Student: A tryptophan, the largest side chain of all, sits in a helix at the site on this phosphoglycerate mutase family protein from Aquincola.

The target: MTHIMLIRHAEKPEDEADLSLSPRGWQRAGALVRFFAPVDAAAVRRHIEQPGHVFAARATDEHPSPRPRLTVEPLAEELGLQVDERFSASEPVSHVAQVLRLLSGPVVVSWRHDELPALANALLGREEAPTRWPDHRFDLVWVVHRTPGGWNFTQVPQRVLPGDATQGIARRLRSAAA

The starting minibinder: MEWDDMSEETFKELLEWLQDQAENGPSGDDPDEAYWAAWILKEDSDSPEVDRLYRRFKRRRRR

Tutor: That is the target's Trp26. All structures and outcomes here are computed predictions, and none has been measured. Each variant is compared with the incumbent, the best design so far.

Student: Could Asp5Asn, in the binder's first loop, tighten its hold?

Tutor: Yes, a tighter hold is predicted, making this the incumbent. The start has no reliable pose, and this variant does. The edit removes a negative charge, but Asn5 has no consistent target partner, so contacts don't explain the gain.

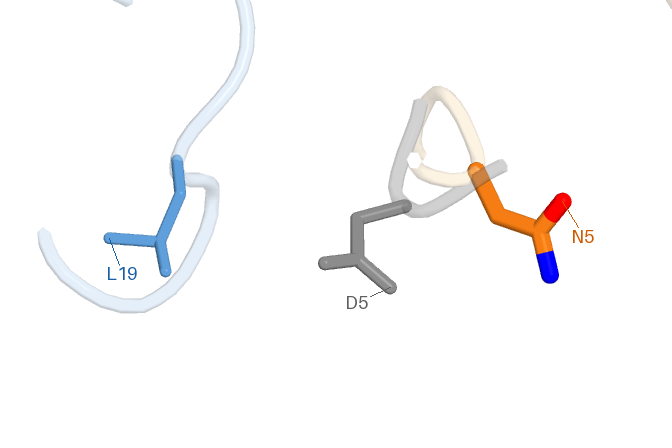
Asp5Asn near the target's Leu19, with the old side chain gray, the new one orange and target residues blue. The close-ups each come from a single predicted structure, whose polar contacts are dashed; the text counts only contacts that most of the models share.

Student: Does Gly28Ala, in the loop between the helices, make a better binder?

Tutor: No, a worse one in the model. Gly28 has no lasting target contact, yet alanine leaves the pose uncertain. Perhaps the loop needs glycine's flexibility.

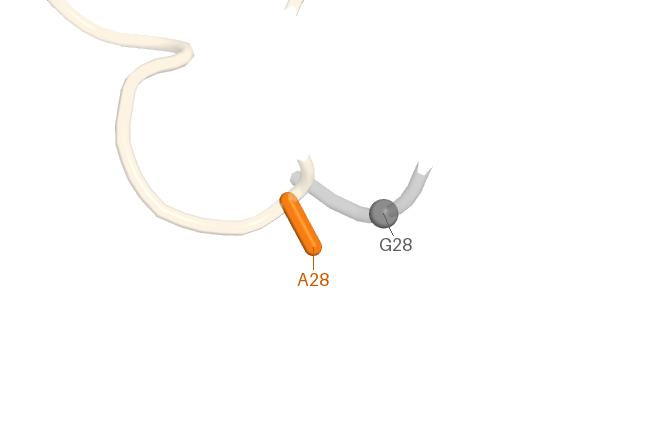
Gly28Ala, with no target residue close enough to draw.

Student: What does Asp32Phe, in the second helix, do to affinity?

Tutor: It sharply reduces predicted affinity. Asp32 lies against the target's Arg34 and forms a salt bridge with it. Phenylalanine cannot pair with that charge, which may be why no reliable pose remains.

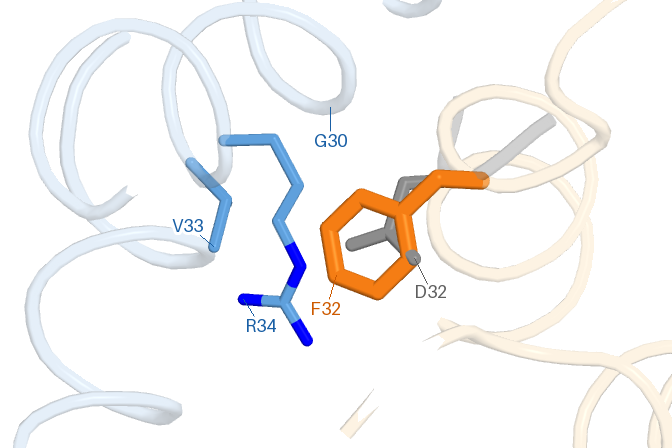
Asp32Phe beside the target's Gly30, Val33 and Arg34.

Student: Is the variant with Trp17Glu and Glu33Lys, one in each helix, predicted to bind more strongly?

Tutor: No, far more weakly. Trp17 rests on the target's Gln27, and Glu33 on its Gln27, Gly30 and Ala31. With a ring removed and a charge reversed, the pose becomes uncertain, and either edit could be responsible.

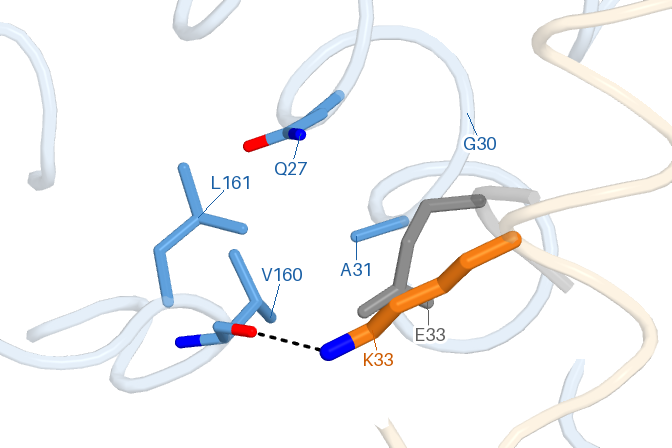
Glu33Lys near the target's Gln27, Gly30 and Ala31.

Student: Would you expect Asp32Glu with Ile40Phe, both in the second helix, to help engagement?

Tutor: No, they should hinder it greatly. Asp32 pairs with the target's Arg34, and Ile40 meets its Trp26. The replacements keep the charge and the hydrophobicity, yet give no dependable pose. Both are larger, so fit may matter at either position.

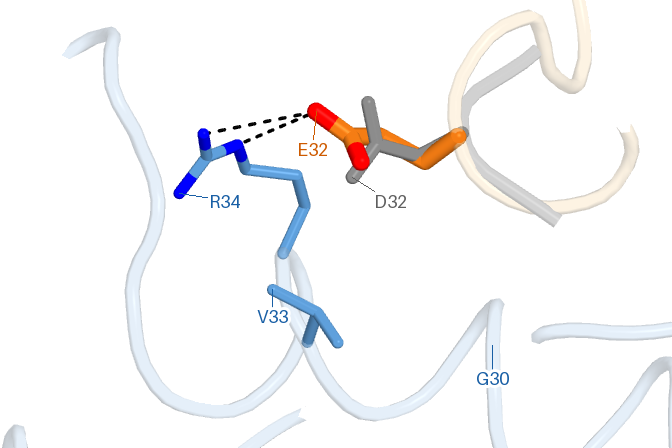
Asp32Glu beside the target's Gly30, Val33 and Arg34.

Student: Could Glu33His, with Arg62Pro in the tail, tighten the hold?

Tutor: No, the modelled hold is looser. His33 keeps the target's Ala31 but loses Gln27 and Gly30. Pro62 settles against the target's Val39, whereas Arg62 only grazes Arg34. The lost helix contacts may outweigh that gain.

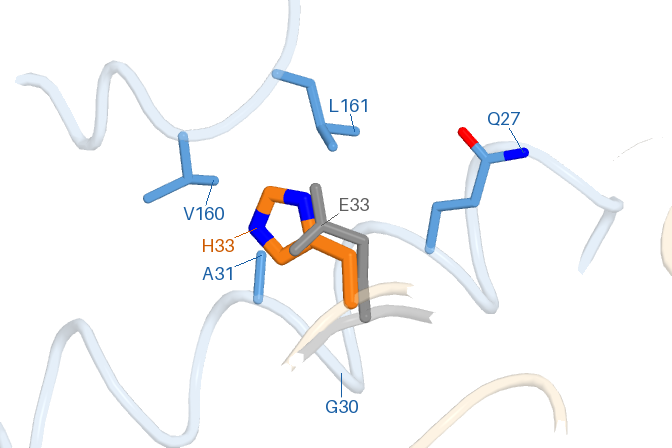
Glu33His near the target's Gln27, Gly30 and Ala31.

Student: Do Arg61Leu and Arg63Trp, both in the tail, make a better binder?

Tutor: No, a much worse one is predicted, with no trustworthy pose. Arg61 bridges to the target's Glu78, though near the like-charged Arg34, and Arg63 brushes its Val39. Two charges give way to hydrophobic groups, and their effects can't be separated.

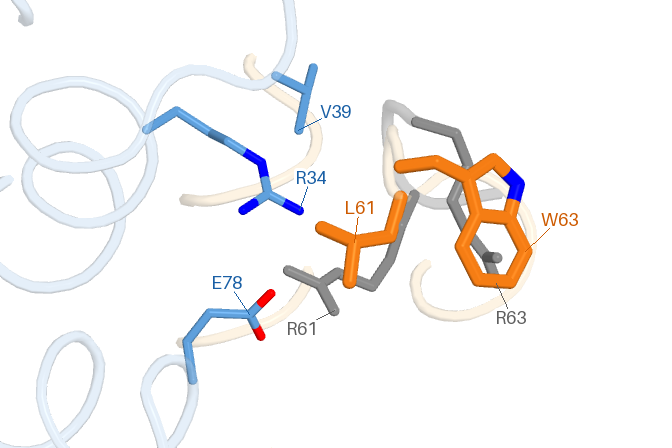
Arg61Leu and Arg63Trp laid onto the earlier pose, near the target's Arg34, Val39 and Glu78.

Student: What does Ile40Val alone do to affinity?

Tutor: Predicted affinity falls steeply, and the pose becomes unreliable. Valine is just one carbon smaller, which suggests that isoleucine's reach toward the target's Trp26 matters.

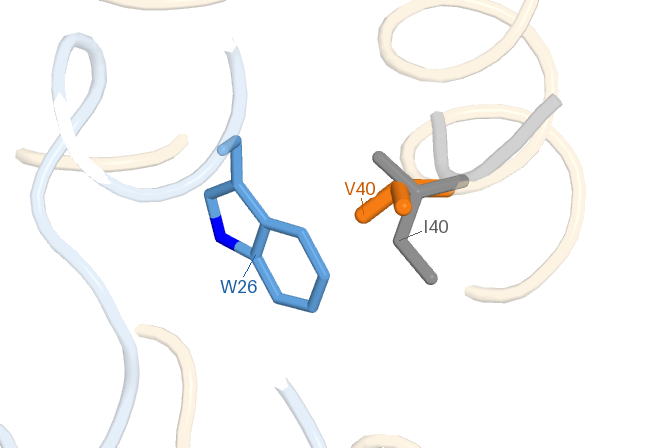
Ile40Val beside the target's Trp26.

Student: Is the variant with Met1Lys and Asp4Phe, in the first loop, predicted to bind more strongly?

Tutor: Yes, it appears to, and it becomes the incumbent. Lys1 gives up methionine's contact with the target's Glu73, but Phe4 reaches its Leu19 and Pro66, where aspartate has no steady partner. The binder's Arg62 also gains the target's Val39 and a salt bridge to Asp40. New hydrophobic contact plausibly helps, though neither edit is isolated.

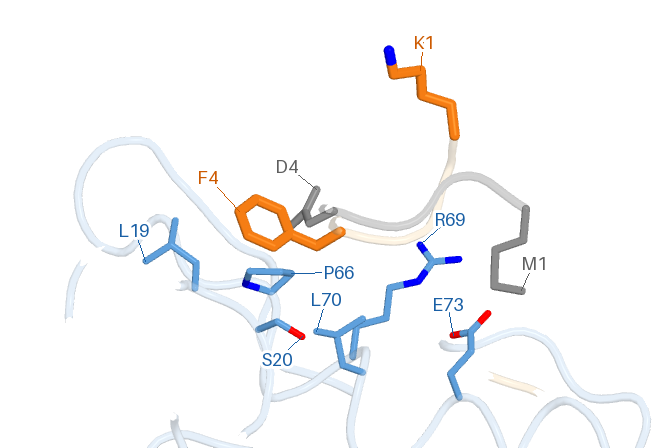
Met1Lys and Asp4Phe near the target's Leu19, Pro66 and Glu73.

Student: Would you expect Trp36Val, in the second helix, to help engagement?

Tutor: No, it should hinder it severely. Trp36 spans the target's Gly30, Val33, Pro74, Glu77 and Glu78, linking two helices. Valine probably cannot fill that space, and no convincing pose survives.

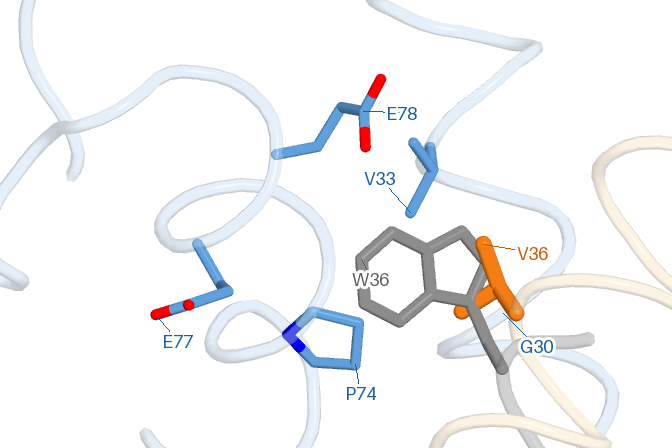
Trp36Val among the target's Gly30, Val33, Pro74, Glu77 and Glu78.

Student: Could Glu13Asp, in the first helix, tighten the hold?

Tutor: No, a looser hold is expected. Both side chains touch the target's Pro23, though the shorter one may cover it less well. The binder's distant Arg62 also loses its bridge to the target's Asp40.

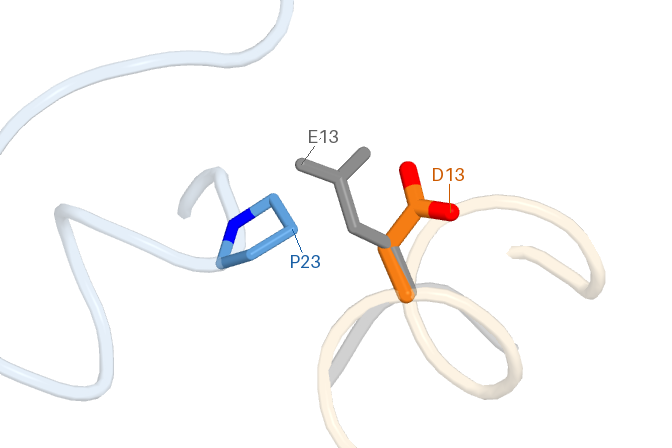
Glu13Asp beside the target's Pro23.

Student: Does Arg63Tyr, at the tail's tip, make a better binder?

Tutor: No, it's much the same in the model, so the incumbent stays. Tyrosine leans on the target's Val39, which arginine only skims, but the binder's Trp3 loses the target's Glu73. The changes may cancel.

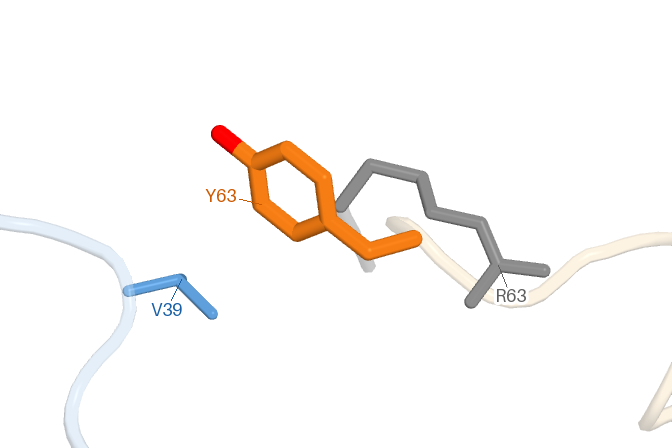
Arg63Tyr beside the target's Val39.

Student: What does Trp3Arg, in the first loop, do to affinity?

Tutor: It raises predicted affinity, giving a new incumbent. Trp3 lies against the target's Trp26, Leu70 and Glu73, whereas Arg3 forms a salt bridge with Glu73, so charge pairing seems to suit this spot. Elsewhere, the binder's Ile40 gains the target's Pro74, while binder residues Leu14 and Glu33 lose Pro23 and Ala31, respectively.

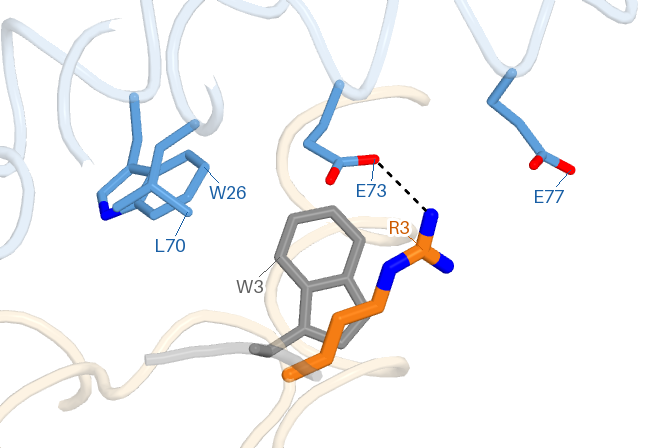
Trp3Arg near the target's Trp26, Leu70, Glu73 and Glu77.

Student: Is the variant with Thr10Asn and Trp36Ile, one in each helix, predicted to bind more strongly?

Tutor: No, far more weakly, without a dependable pose. Thr10 touches the target's Pro23 and may contribute, but the earlier valine result suggests that losing Trp36's broad ring could suffice.

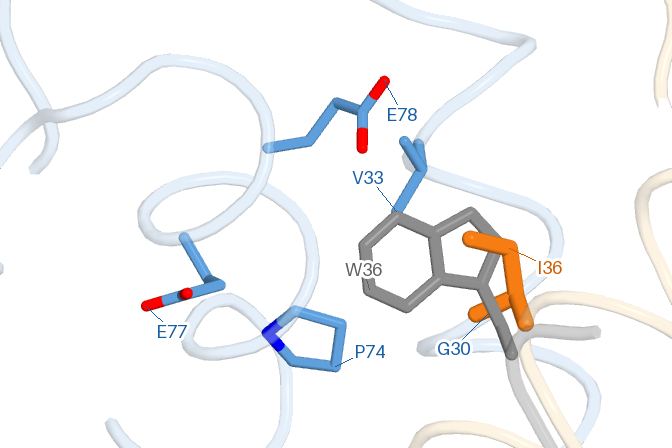
Trp36Ile among the target's Gly30, Val33, Pro74, Glu77 and Glu78.

Student: Would you expect Phe4Trp, with Glu13Gly and Leu14Tyr in the first helix, to help engagement?

Tutor: No, they should hinder it greatly. Phe4 now occupies the target's Trp26, Leu70 and Glu73, and its backbone hydrogen-bonds to Ser20. Trp4 keeps the packing but loses that bond. Gly13 scarcely reaches the target's Pro23 and may weaken the helix. Tyr14 keeps leucine's Trp26 contact, adding Pro23 and a hydrogen bond to Trp26's backbone. The binder's Asp32 also loses packing against the target's Arg34. No single edit can be blamed.

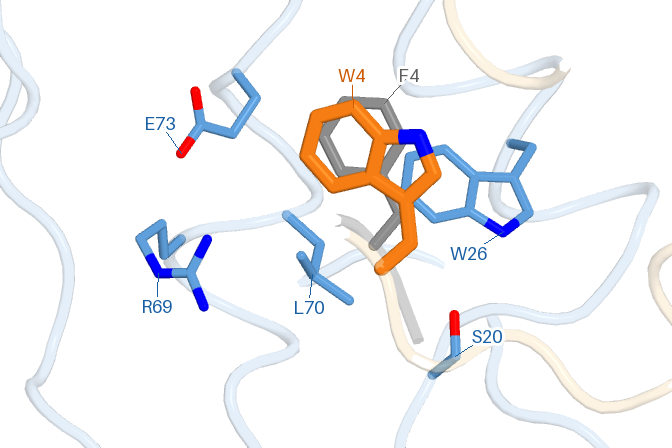
Phe4Trp near the target's Ser20, Trp26, Leu70 and Glu73.

Student: Could Leu14Pro with Arg62Met tighten the hold?

Tutor: No, the predicted hold is far looser and the pose uncertain. Leu14 sits against the target's Trp26, while Arg62 only brushes its Arg34, Val39 and Asp40. Proline disrupts helices, making it the likelier cause, though unproven.

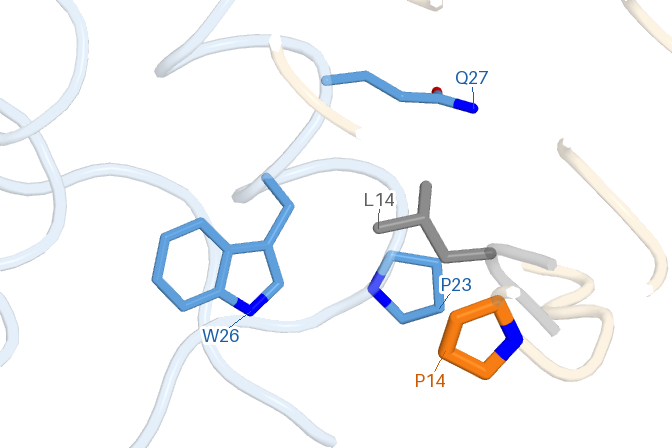
Leu14Pro laid onto the earlier pose, near the target's Pro23, Trp26 and Gln27.

Student: Do Glu23Asp in the first helix, with Glu33Thr and Ala37Val in the second, make a better binder?

Tutor: Yes, the model says so, and this becomes the incumbent. Position 23 has no steady partner either way. Thr33 nestles against the target's Ala31, whereas glutamate only skims Gln27 and Leu161. Val37 reaches the target's Gln27, which alanine doesn't, and the binder's Leu14 regains Pro23. Compact branched side chains may fit this helix face, but the credit is shared.

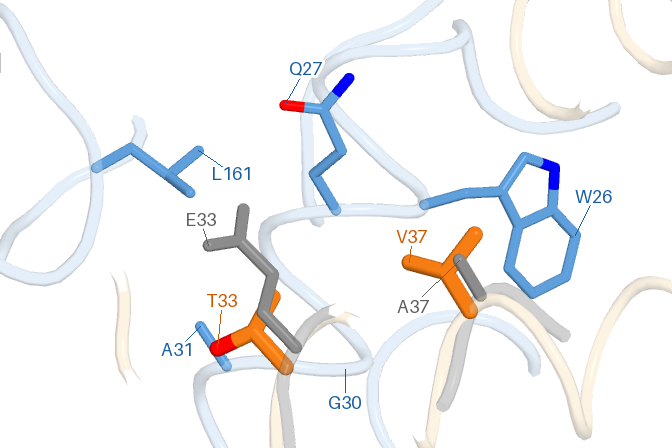
Glu33Thr and Ala37Val near the target's Trp26, Gln27, Gly30 and Ala31.

Student: What do Glu13Gln and Arg61Ile do to affinity?

Tutor: They leave predicted affinity about the same, so the incumbent stays. Gln13 still touches the target's Pro23, hinting that length matters more than charge there. Ile61 loses both the bridge to the target's Glu78 and the repulsion from Arg34, which may balance.

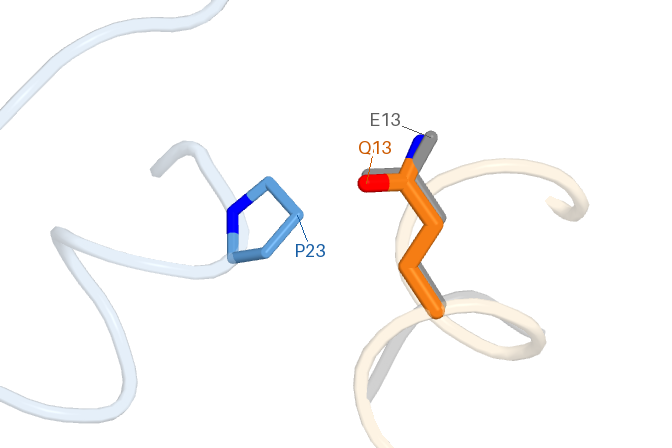
Glu13Gln beside the target's Pro23.

Student: Which design is best overall?

Tutor: The one carrying Met1Lys, Trp3Arg, Asp4Phe, Asp5Asn, Glu23Asp, Glu33Thr and Ala37Val. It has a confident modelled interface and is predicted to bind far better than the start.

Its sequence: KERFNMSEETFKELLEWLQDQADNGPSGDDPDTAYWVAWILKEDSDSPEVDRLYRRFKRRRRR

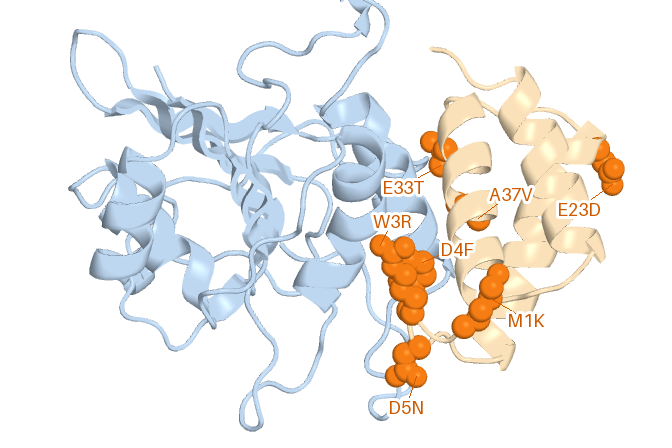
The final complex, with the target pale blue, the binder pale orange and side chains that differ from the start as orange spheres.

Student: So what does this target want from a binder?

Tutor: The predictions favor hydrophobic cover around the target's Trp26, from the binder's Phe4, Met6, Leu14 and Ile40, and a broad ring at binder position 36, with Trp39 alongside. Along the target's Pro23-to-Ala31 stretch, the favored design places Thr10, a long side chain at 13, Trp17, and compact Thr33 and Val37.

Around that core, they favor complementary charges: binder Arg3 with target Glu73, and binder Asp32 with target Arg34. The tail's salt bridges seem more negotiable. Avoid shrinking the binder's Trp36, Ile40 or Glu13, making Asp32 aromatic, or replacing Gly28 with alanine, and be wary of proline or glycine within its first helix.